# Mutating a minibinder against an IS200-like transposase domain

The target was a transposase IS200-like domain-containing protein from Cyanophyceae.

Target sequence: MPRLPRNLPSNCTFHITVRCNNKEFNLAKRATRELLLEVIAKAKKKFEFKLYGLCIMRNHVHYLLGSENPEELPKLMHWLNWYSAMVLNQFLHRTGHFWEQRYFSEAISNSDRDRILKTLRYIHANPKAAGFTYAFSNYGSYAQLTDDGLTEWHPAFLELATTLYQSG

Starting minibinder: MKNPLSKFLKLLAAMVIFDIEPKRRKLALDFIEAFEKGDKKAYEIAKKMAKQAGISEKDQEKIIKELKENPKQVKKLFEFIKKL

Predicted complex (target, then binder):
Amino acid sequence: MPRLPRNLPSNCTFHITVRCNNKEFNLAKRATRELLLEVIAKAKKKFEFKLYGLCIMRNHVHYLLGSENPEELPKLMHWLNWYSAMVLNQFLHRTGHFWEQRYFSEAISNSDRDRILKTLRYIHANPKAAGFTYAFSNYGSYAQLTDDGLTEWHPAFLELATTLYQSG
Amino acid sequence: MKNPLSKFLKLLAAMVIFDIEPKRRKLALDFIEAFEKGDKKAYEIAKKMAKQAGISEKDQEKIIKELKENPKQVKKLFEFIKKL
């Protein structure tokens, strides 16, 4: 799946995977992943979007994104990839492309609750390999009820159990 | 999150669905098994889960009461979680 198209469907959530160029592990240093979190925080100030899922691996990043104005998402991704590449290349003393030119994107209907939850499961399963920390994902916001200041629950999760049970 | 039982049930769902902390997932699965069997150990496990998540003792008591009062509705959530 290439880049996000300009005429994005409404009422969808977007799963985006961005990979380091040449299959390199350019996010292997903890400091690079911390720096990318800072760039994402800056993006939250510049663009209107919801970040439902986040996982920063050593060679790729998963985002689960939403917006009431979907046309904002291609602008967000262009800025985010451009700015993060500049900052990370400078930190690593690299030149050239930091990210692969094409990134994966998939639109998921907001009404497809099962698929959204399975996608979140998939995103959070990426750090499961031995010893990799969850500090660079929003797994804790769902499964440990922590607040990371950047992400929020997808409505599919927020509404889980609400229609199955009312409590007083 | 406004409702202690709703918060607990979401926590339970996340601990099962997002299967990346084996000890926590096992604790959640043990709760489900005990609750489905009608074993009163389910309430001890639920209290432990809620305490570990920082839920107050007052809200823990409310969760236990509501679990006892609504077993069929709670079990429907288990069926939904298992399909994922």

Every structure and binding outcome described here was computed rather than measured.

## The first helix and its following loop

The first mutant was p.Leu11Tyr/p.Ile17Met/p.Glu21Asp. Binder Leu11 rested against target Leu145, Ile17 grazed target Leu117, Arg121 and Leu160, and Glu21 touched target Tyr139 and hydrogen-bonded to Gln144. The prediction flagged it as probably looser than the start, which remained the working design. No reliable bound arrangement emerged, so contacts could not explain the loss.

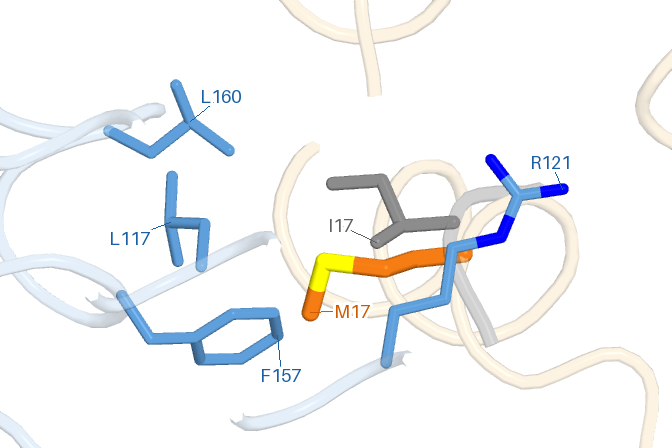
Binder p.Ile17Met, with the old side chain gray, the new one orange, and target Leu117, Arg121, Phe157 and Leu160 blue. Here and below, any dashes link polar atoms that lie close in one sampled model; the text counts only contacts that most of the models share.

## The fifth helix and the surface around target Leu160

Next, p.Leu77Phe replaced a leucine lying against target Leu160 and Leu164. Its computed effect on binding was favorable, and it became the working design. Phe77 kept both partners and added target Ala161, suggesting that the larger ring covered this nonpolar patch more fully.

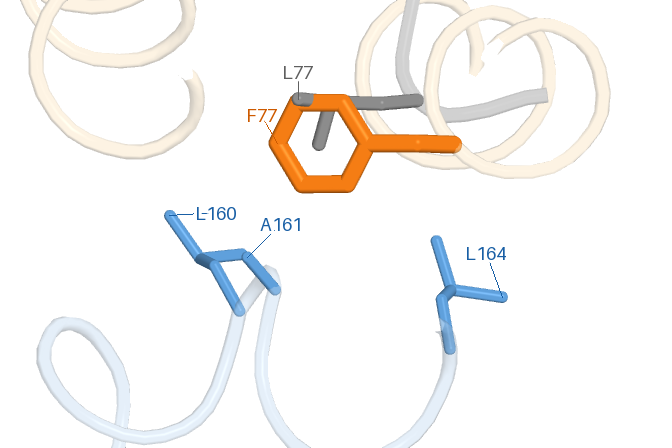
Binder p.Leu77Phe beside target Leu160, Ala161 and Leu164.

Before p.Met15Asn/p.Asp19Asn/p.Phe80Tyr, binder Met15 touched target Ala143, Asp19 brushed target Lys128, and Phe80 met target Arg113 and Leu160. The mutations rendered the binder more potent in the prediction, and all were kept. Tyr80 hydrogen-bonded to target Asp114 and Asn15 to the backbone of target Ala143, while Asn19 had no steady partner. Either new bond could have helped.

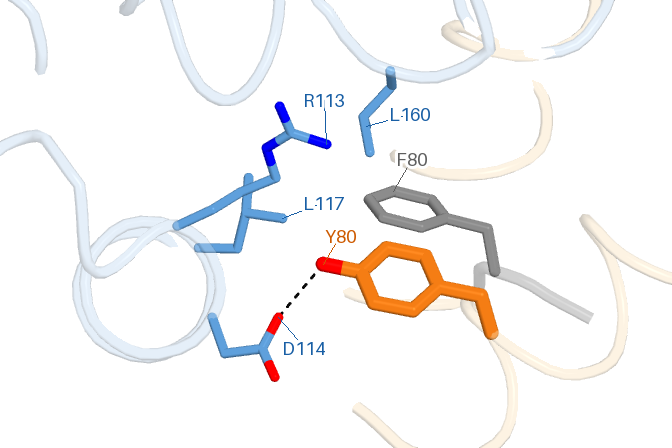
Binder p.Phe80Tyr with target Arg113, Asp114, Leu117 and Leu160.

## Polar contacts and the target Leu145 region

In p.Glu21Asn/p.Lys62Gln/p.Tyr80Phe, the outgoing Glu21 touched target Tyr134 and hydrogen-bonded to Tyr139 and Gln144. Binder Lys62 had no lasting contact, and Tyr80 engaged target Asp114 and Leu160. Relative to the working design, the modelled interaction was weaker, and the mutant was dropped. Asn21 and Phe80 only skimmed the target and Gln62 stayed uninvolved, so lost hydrogen bonds were a plausible cause.

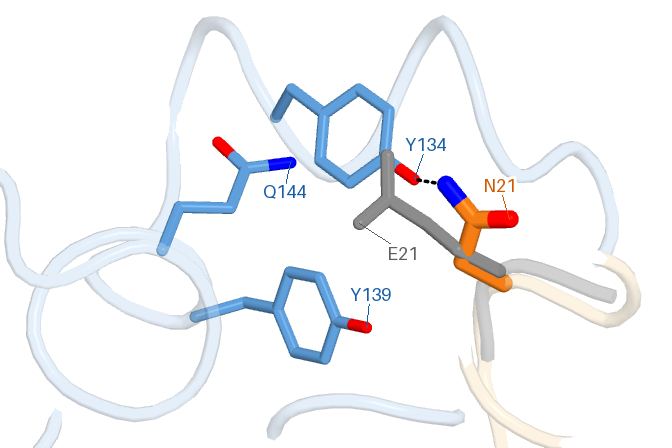
Binder p.Glu21Asn near target Tyr134, Tyr139 and Gln144.

The mutant p.Lys7Tyr/p.Ala53Glu/p.Tyr80Phe changed two residues touching target Leu145, along with the tyrosine bonded to target Asp114. With these mutations, the binder was expected to bind far worse, and none was kept. It could not be placed with confidence. Crowding or charge beside nonpolar Leu145 may have compounded the loss of the Tyr80 hydroxyl.

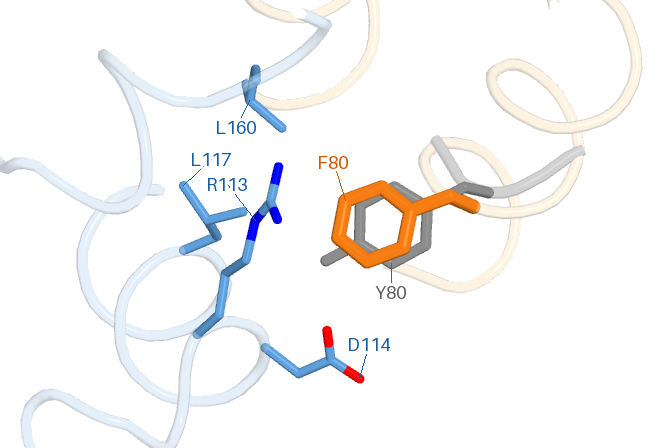
Binder p.Tyr80Phe with target Arg113, Asp114, Leu117 and Leu160.

## Binder positions 18 and 9

For p.Phe18Leu/p.Glu66Leu, the original Phe18 sat among target Leu120, Arg121, Tyr139 and Tyr142, while Glu66 hydrogen-bonded to target Tyr165. The pair greatly weakened predicted affinity and was discarded. With no dependable complex to inspect, the loss could not be assigned to either the ring or the hydrogen bond.

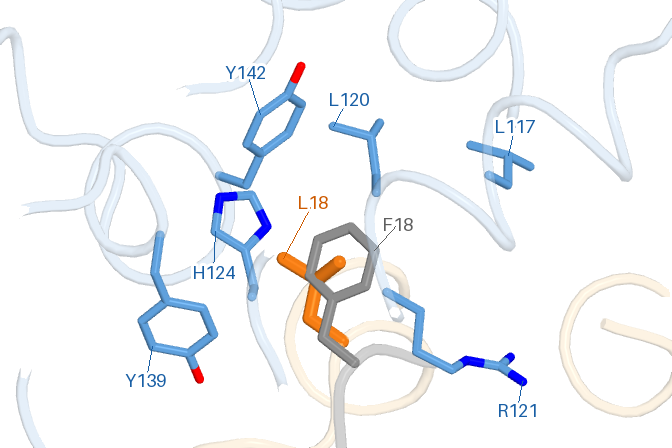
Binder p.Phe18Leu among target Leu120, Arg121, Tyr139 and Tyr142.

The same ring was replaced in p.Leu9Asn/p.Phe18Leu, together with a leucine contacting target Ala161 and Leu164. This mutant was flagged as probably far looser in the prediction and set aside. Asn9 retained only Ala161, and Leu18 traded target Arg121 and Tyr139 for Leu117 and Phe157. Either the added polarity or the missing ring could have spoiled the fit.

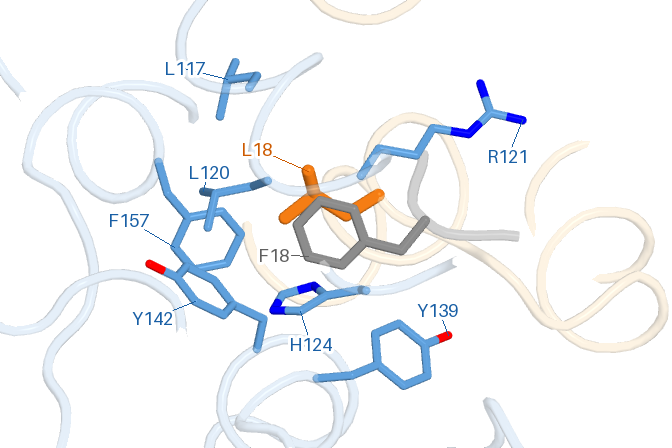
Binder p.Phe18Leu with target Leu117, Leu120, Tyr139, Tyr142 and Phe157.

On its own, p.Leu9Ser shortened the side chain facing target Ala161 and Leu164. Its computed effect was strongly unfavorable, so Leu9 stayed. Serine still reached both residues, so its partners alone did not explain the drop. A small polar side chain probably buried much less nonpolar surface.

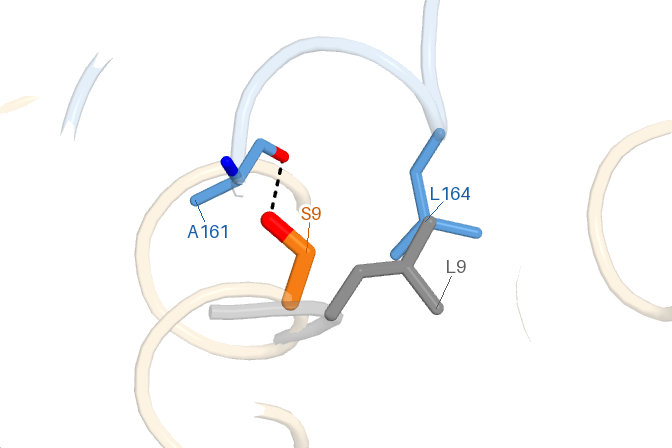
Binder p.Leu9Ser beside target Ala161 and Leu164.

Then p.Phe18Met/p.Ala53Gln/p.Phe77Trp altered the ring beside target Tyr139 and Tyr142, the alanine against target Leu145, and the ring on target Leu160 and Ala161. It rendered the modelled binder much less potent and was abandoned. No trustworthy binding geometry resulted. Every mutant lacking Phe18 had fared very poorly, hinting that its ring mattered, although it was never changed alone.

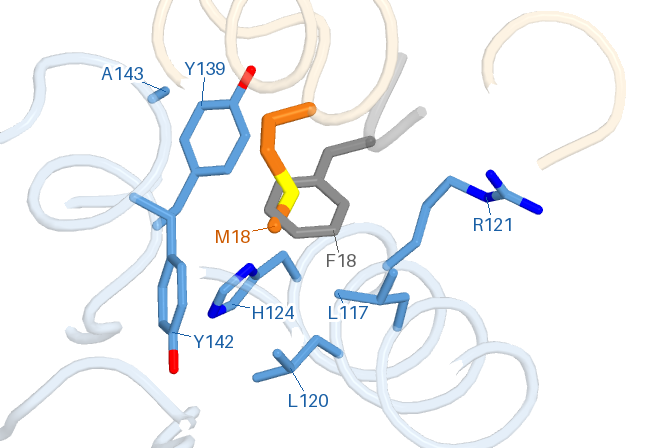
Binder p.Phe18Met among target Leu120, Arg121, Tyr139 and Tyr142.

## Polar side chains facing target Tyr139, Leu164 and Tyr165

In p.Glu21Phe/p.Gln73Ser, the old glutamate hydrogen-bonded to target Tyr139 and Gln144, and the glutamine leaned on target Leu164. The predicted interaction was weaker than that of the working design, which stood. Phe21 touched Tyr139 and Gln144 without hydrogen bonds, and Ser73 still reached Leu164. The lost bonds or the smaller serine might have been responsible.

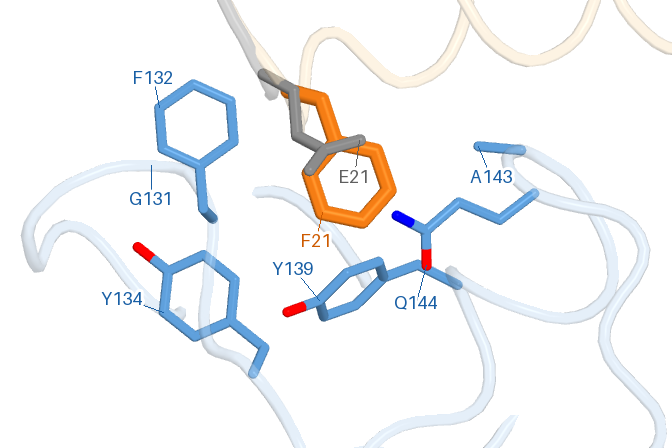
Binder p.Glu21Phe near target Tyr134, Tyr139 and Gln144.

The pair p.Glu66Leu/p.Tyr80Phe replaced the hydrogen-bond partners of target Tyr165 and Asp114, respectively. The resulting binder was expected to bind worse and was not retained. Leu66 made no steady contact, and Phe80 kept only target Leu160. Apparently the nonpolar replacements did not make up for the missing bonds.

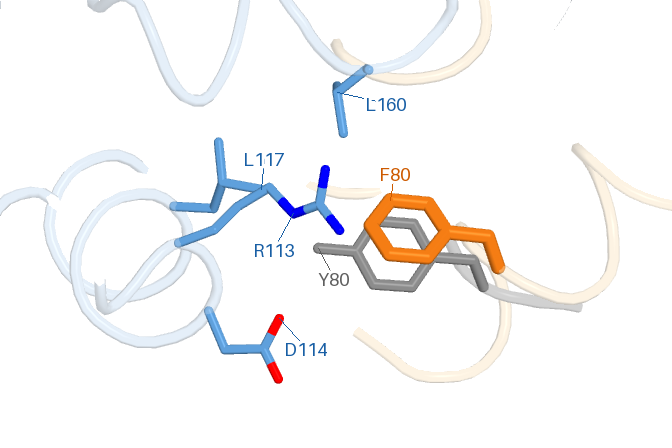
Binder p.Tyr80Phe beside target Arg113, Asp114 and Leu160.

## The surface around target Phe157 and Tyr139

Before p.Lys10Leu/p.Glu21Asp, binder Lys10 lay against target Trp153, Phe157, Leu158 and Leu160, hydrogen-bonding to the backbones of both leucines. Glu21 bonded to target Tyr139 and Gln144. The pair improved predicted affinity and entered the working design. Leu10 kept the lysine's neighbors and added target Ala161, while Asp21 merely grazed target Phe132 and Tyr139. Both positions lost their hydrogen bonds, though binder Ser6 gained one to target Tyr165. Leucine may have suited this nonpolar surface better than a charged lysine, but its contribution was not isolated.

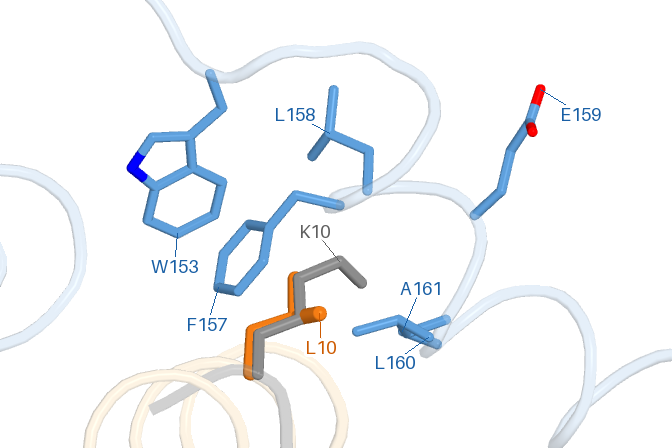
Binder p.Lys10Leu among target Trp153, Phe157, Leu158, Leu160 and Ala161.

In p.Ala14Val/p.Ile20Val/p.Val74Ile, the original Ala14 touched target Tyr142, Ala143 and Phe157, Ile20 met target His124, Ala125 and Tyr139, and Val74 brushed target Leu164. The prediction flagged the mutant as probably tighter, and it became the working design. Val14 added Tyr139, Val20 let go of Ala125, and Ile74 remained marginal. Fuller packing among the target's aromatic rings was one possible reason, though no single mutation could be credited.

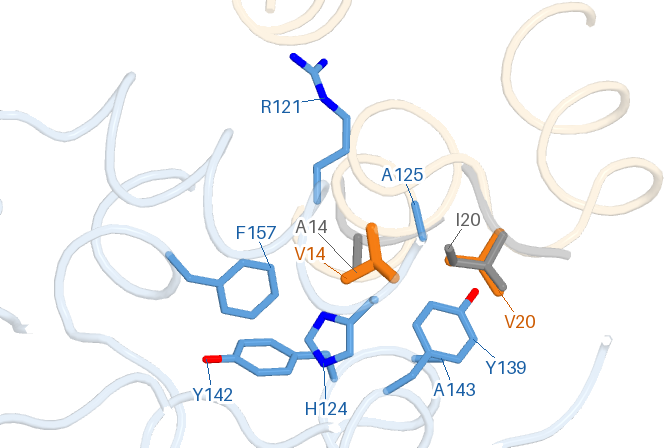
Binder p.Ala14Val/p.Ile20Val with target His124, Tyr139, Tyr142 and Phe157.

## The binder's terminal regions

The mutant p.Asn3Phe/p.Lys7Trp/p.Leu84His changed both ends of the chain. Asn3 hydrogen-bonded to target Tyr165, Lys7 touched target Leu145, and Leu84 nestled against target Asp114, Leu117 and Lys118, its backbone bonded to Arg121. The computed effect was strongly unfavorable, and the mutant was dropped. Its placement was uncertain, so crowding by the new rings remained only a guess.

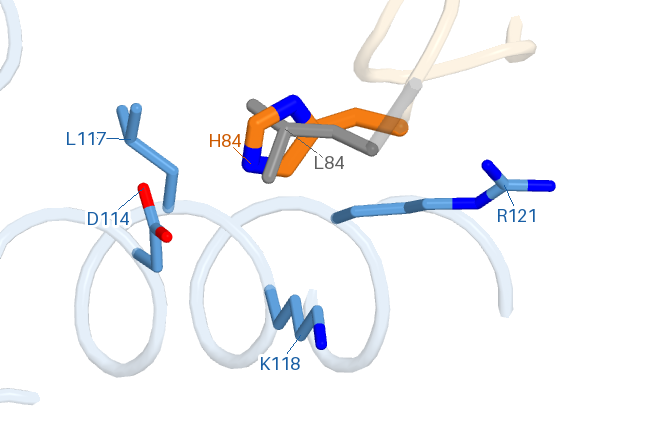
Binder p.Leu84His near target Asp114, Leu117, Lys118 and Arg121.

Made alone, p.Tyr80Phe removed just the hydroxyl from a residue that touched target Arg113 and Leu160 and hydrogen-bonded to Asp114. It rendered the binder less potent in the prediction, so Tyr80 stayed. Phe80 kept Arg113 and Leu160 but lost Asp114. This was the cleanest evidence that the bond between hydroxyl and carboxylate contributed.

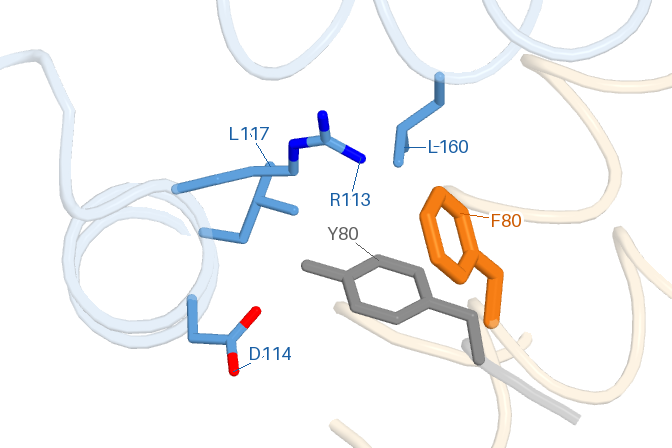
Binder p.Tyr80Phe facing target Arg113, Asp114 and Leu160.

In p.Gln73Glu/p.Tyr80Phe, the partner of target Asp114 was changed again, along with the glutamine resting on target Leu164. Relative to the working design, the modelled interaction was weaker, and neither mutation was kept. Phe80 again lost Asp114, and Glu73 only brushed target Leu164 and Ser167. The missing hydroxyl may have been enough to account for this.

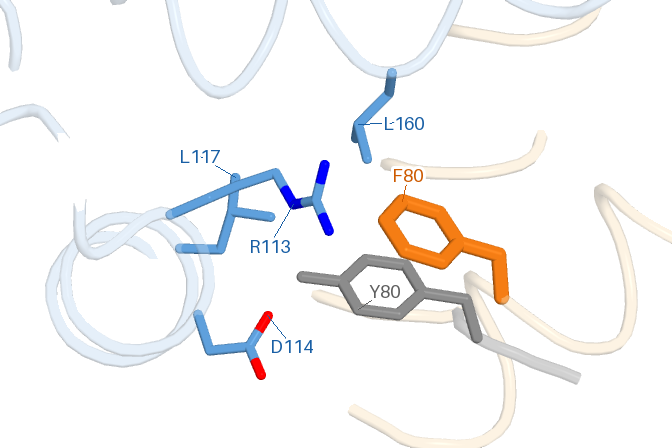
Binder p.Tyr80Phe alongside target Arg113, Asp114, Leu117 and Leu160.

## The middle of the first helix

The mutant p.Leu9Thr/p.Leu10Thr/p.Ile17Ala introduced smaller side chains. Leu9 had contacted target Leu164, Leu10 had met target Leu145, Phe157, Leu158 and Ala161, and Ile17 had lightly touched target Leu117, Arg121 and Leu160. This binder was expected to bind far worse and was discarded. No convincing complex emerged, plausibly because the helix had lost much of its hydrophobic face.

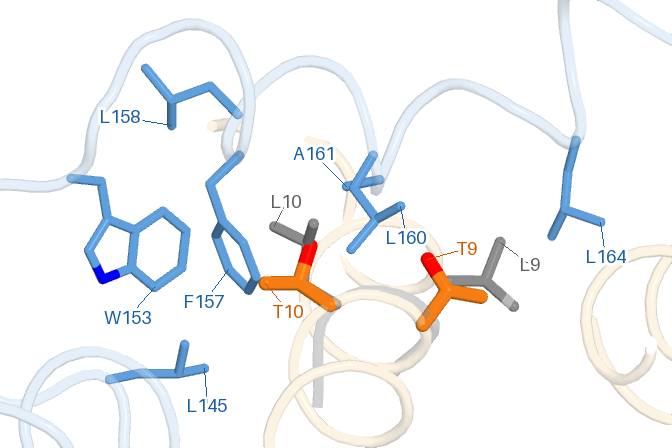
Binder p.Leu9Thr/p.Leu10Thr with target Leu145, Phe157, Leu158, Ala161 and Leu164.

## The whole interface

The best design carried p.Lys10Leu/p.Ala14Val/p.Met15Asn/p.Asp19Asn/p.Ile20Val/p.Glu21Asp/p.Val74Ile/p.Leu77Phe/p.Phe80Tyr. It was predicted to bind far better than the start, with a confidently modelled interface.

Final sequence: MKNPLSKFLLLLAVNVIFNVDPKRRKLALDFIEAFEKGDKKAYEIAKKMAKQAGISEKDQEKIIKELKENPKQIKKFFEYIKKL

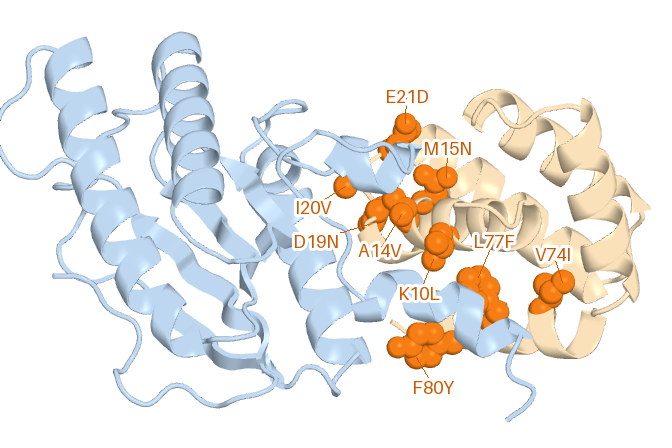
The final complex, with the target pale blue, the binder pale orange, and side chains that differ from the start as orange spheres.

The predictions favored hydrophobic coverage of the target from Phe157 to Leu164, supplied by binder Leu9, Leu10 and Phe77, and a tyrosine at binder position 80 to hydrogen-bond with target Asp114. Single mutations supported the choices at positions 9, 77 and 80. Combined mutations, which gave less direct evidence, favored Leu10, compact valines at positions 14 and 20 near target Tyr139, an aromatic Phe18 among target Leu120, Tyr139 and Tyr142, and Leu84 against target Leu117.

They disfavored a small polar residue at binder position 9 and removal of the Tyr80 hydroxyl. They also disfavored combinations that replaced Phe18 or put bulky aromatic residues at binder positions 7 or 11, beside target Leu145.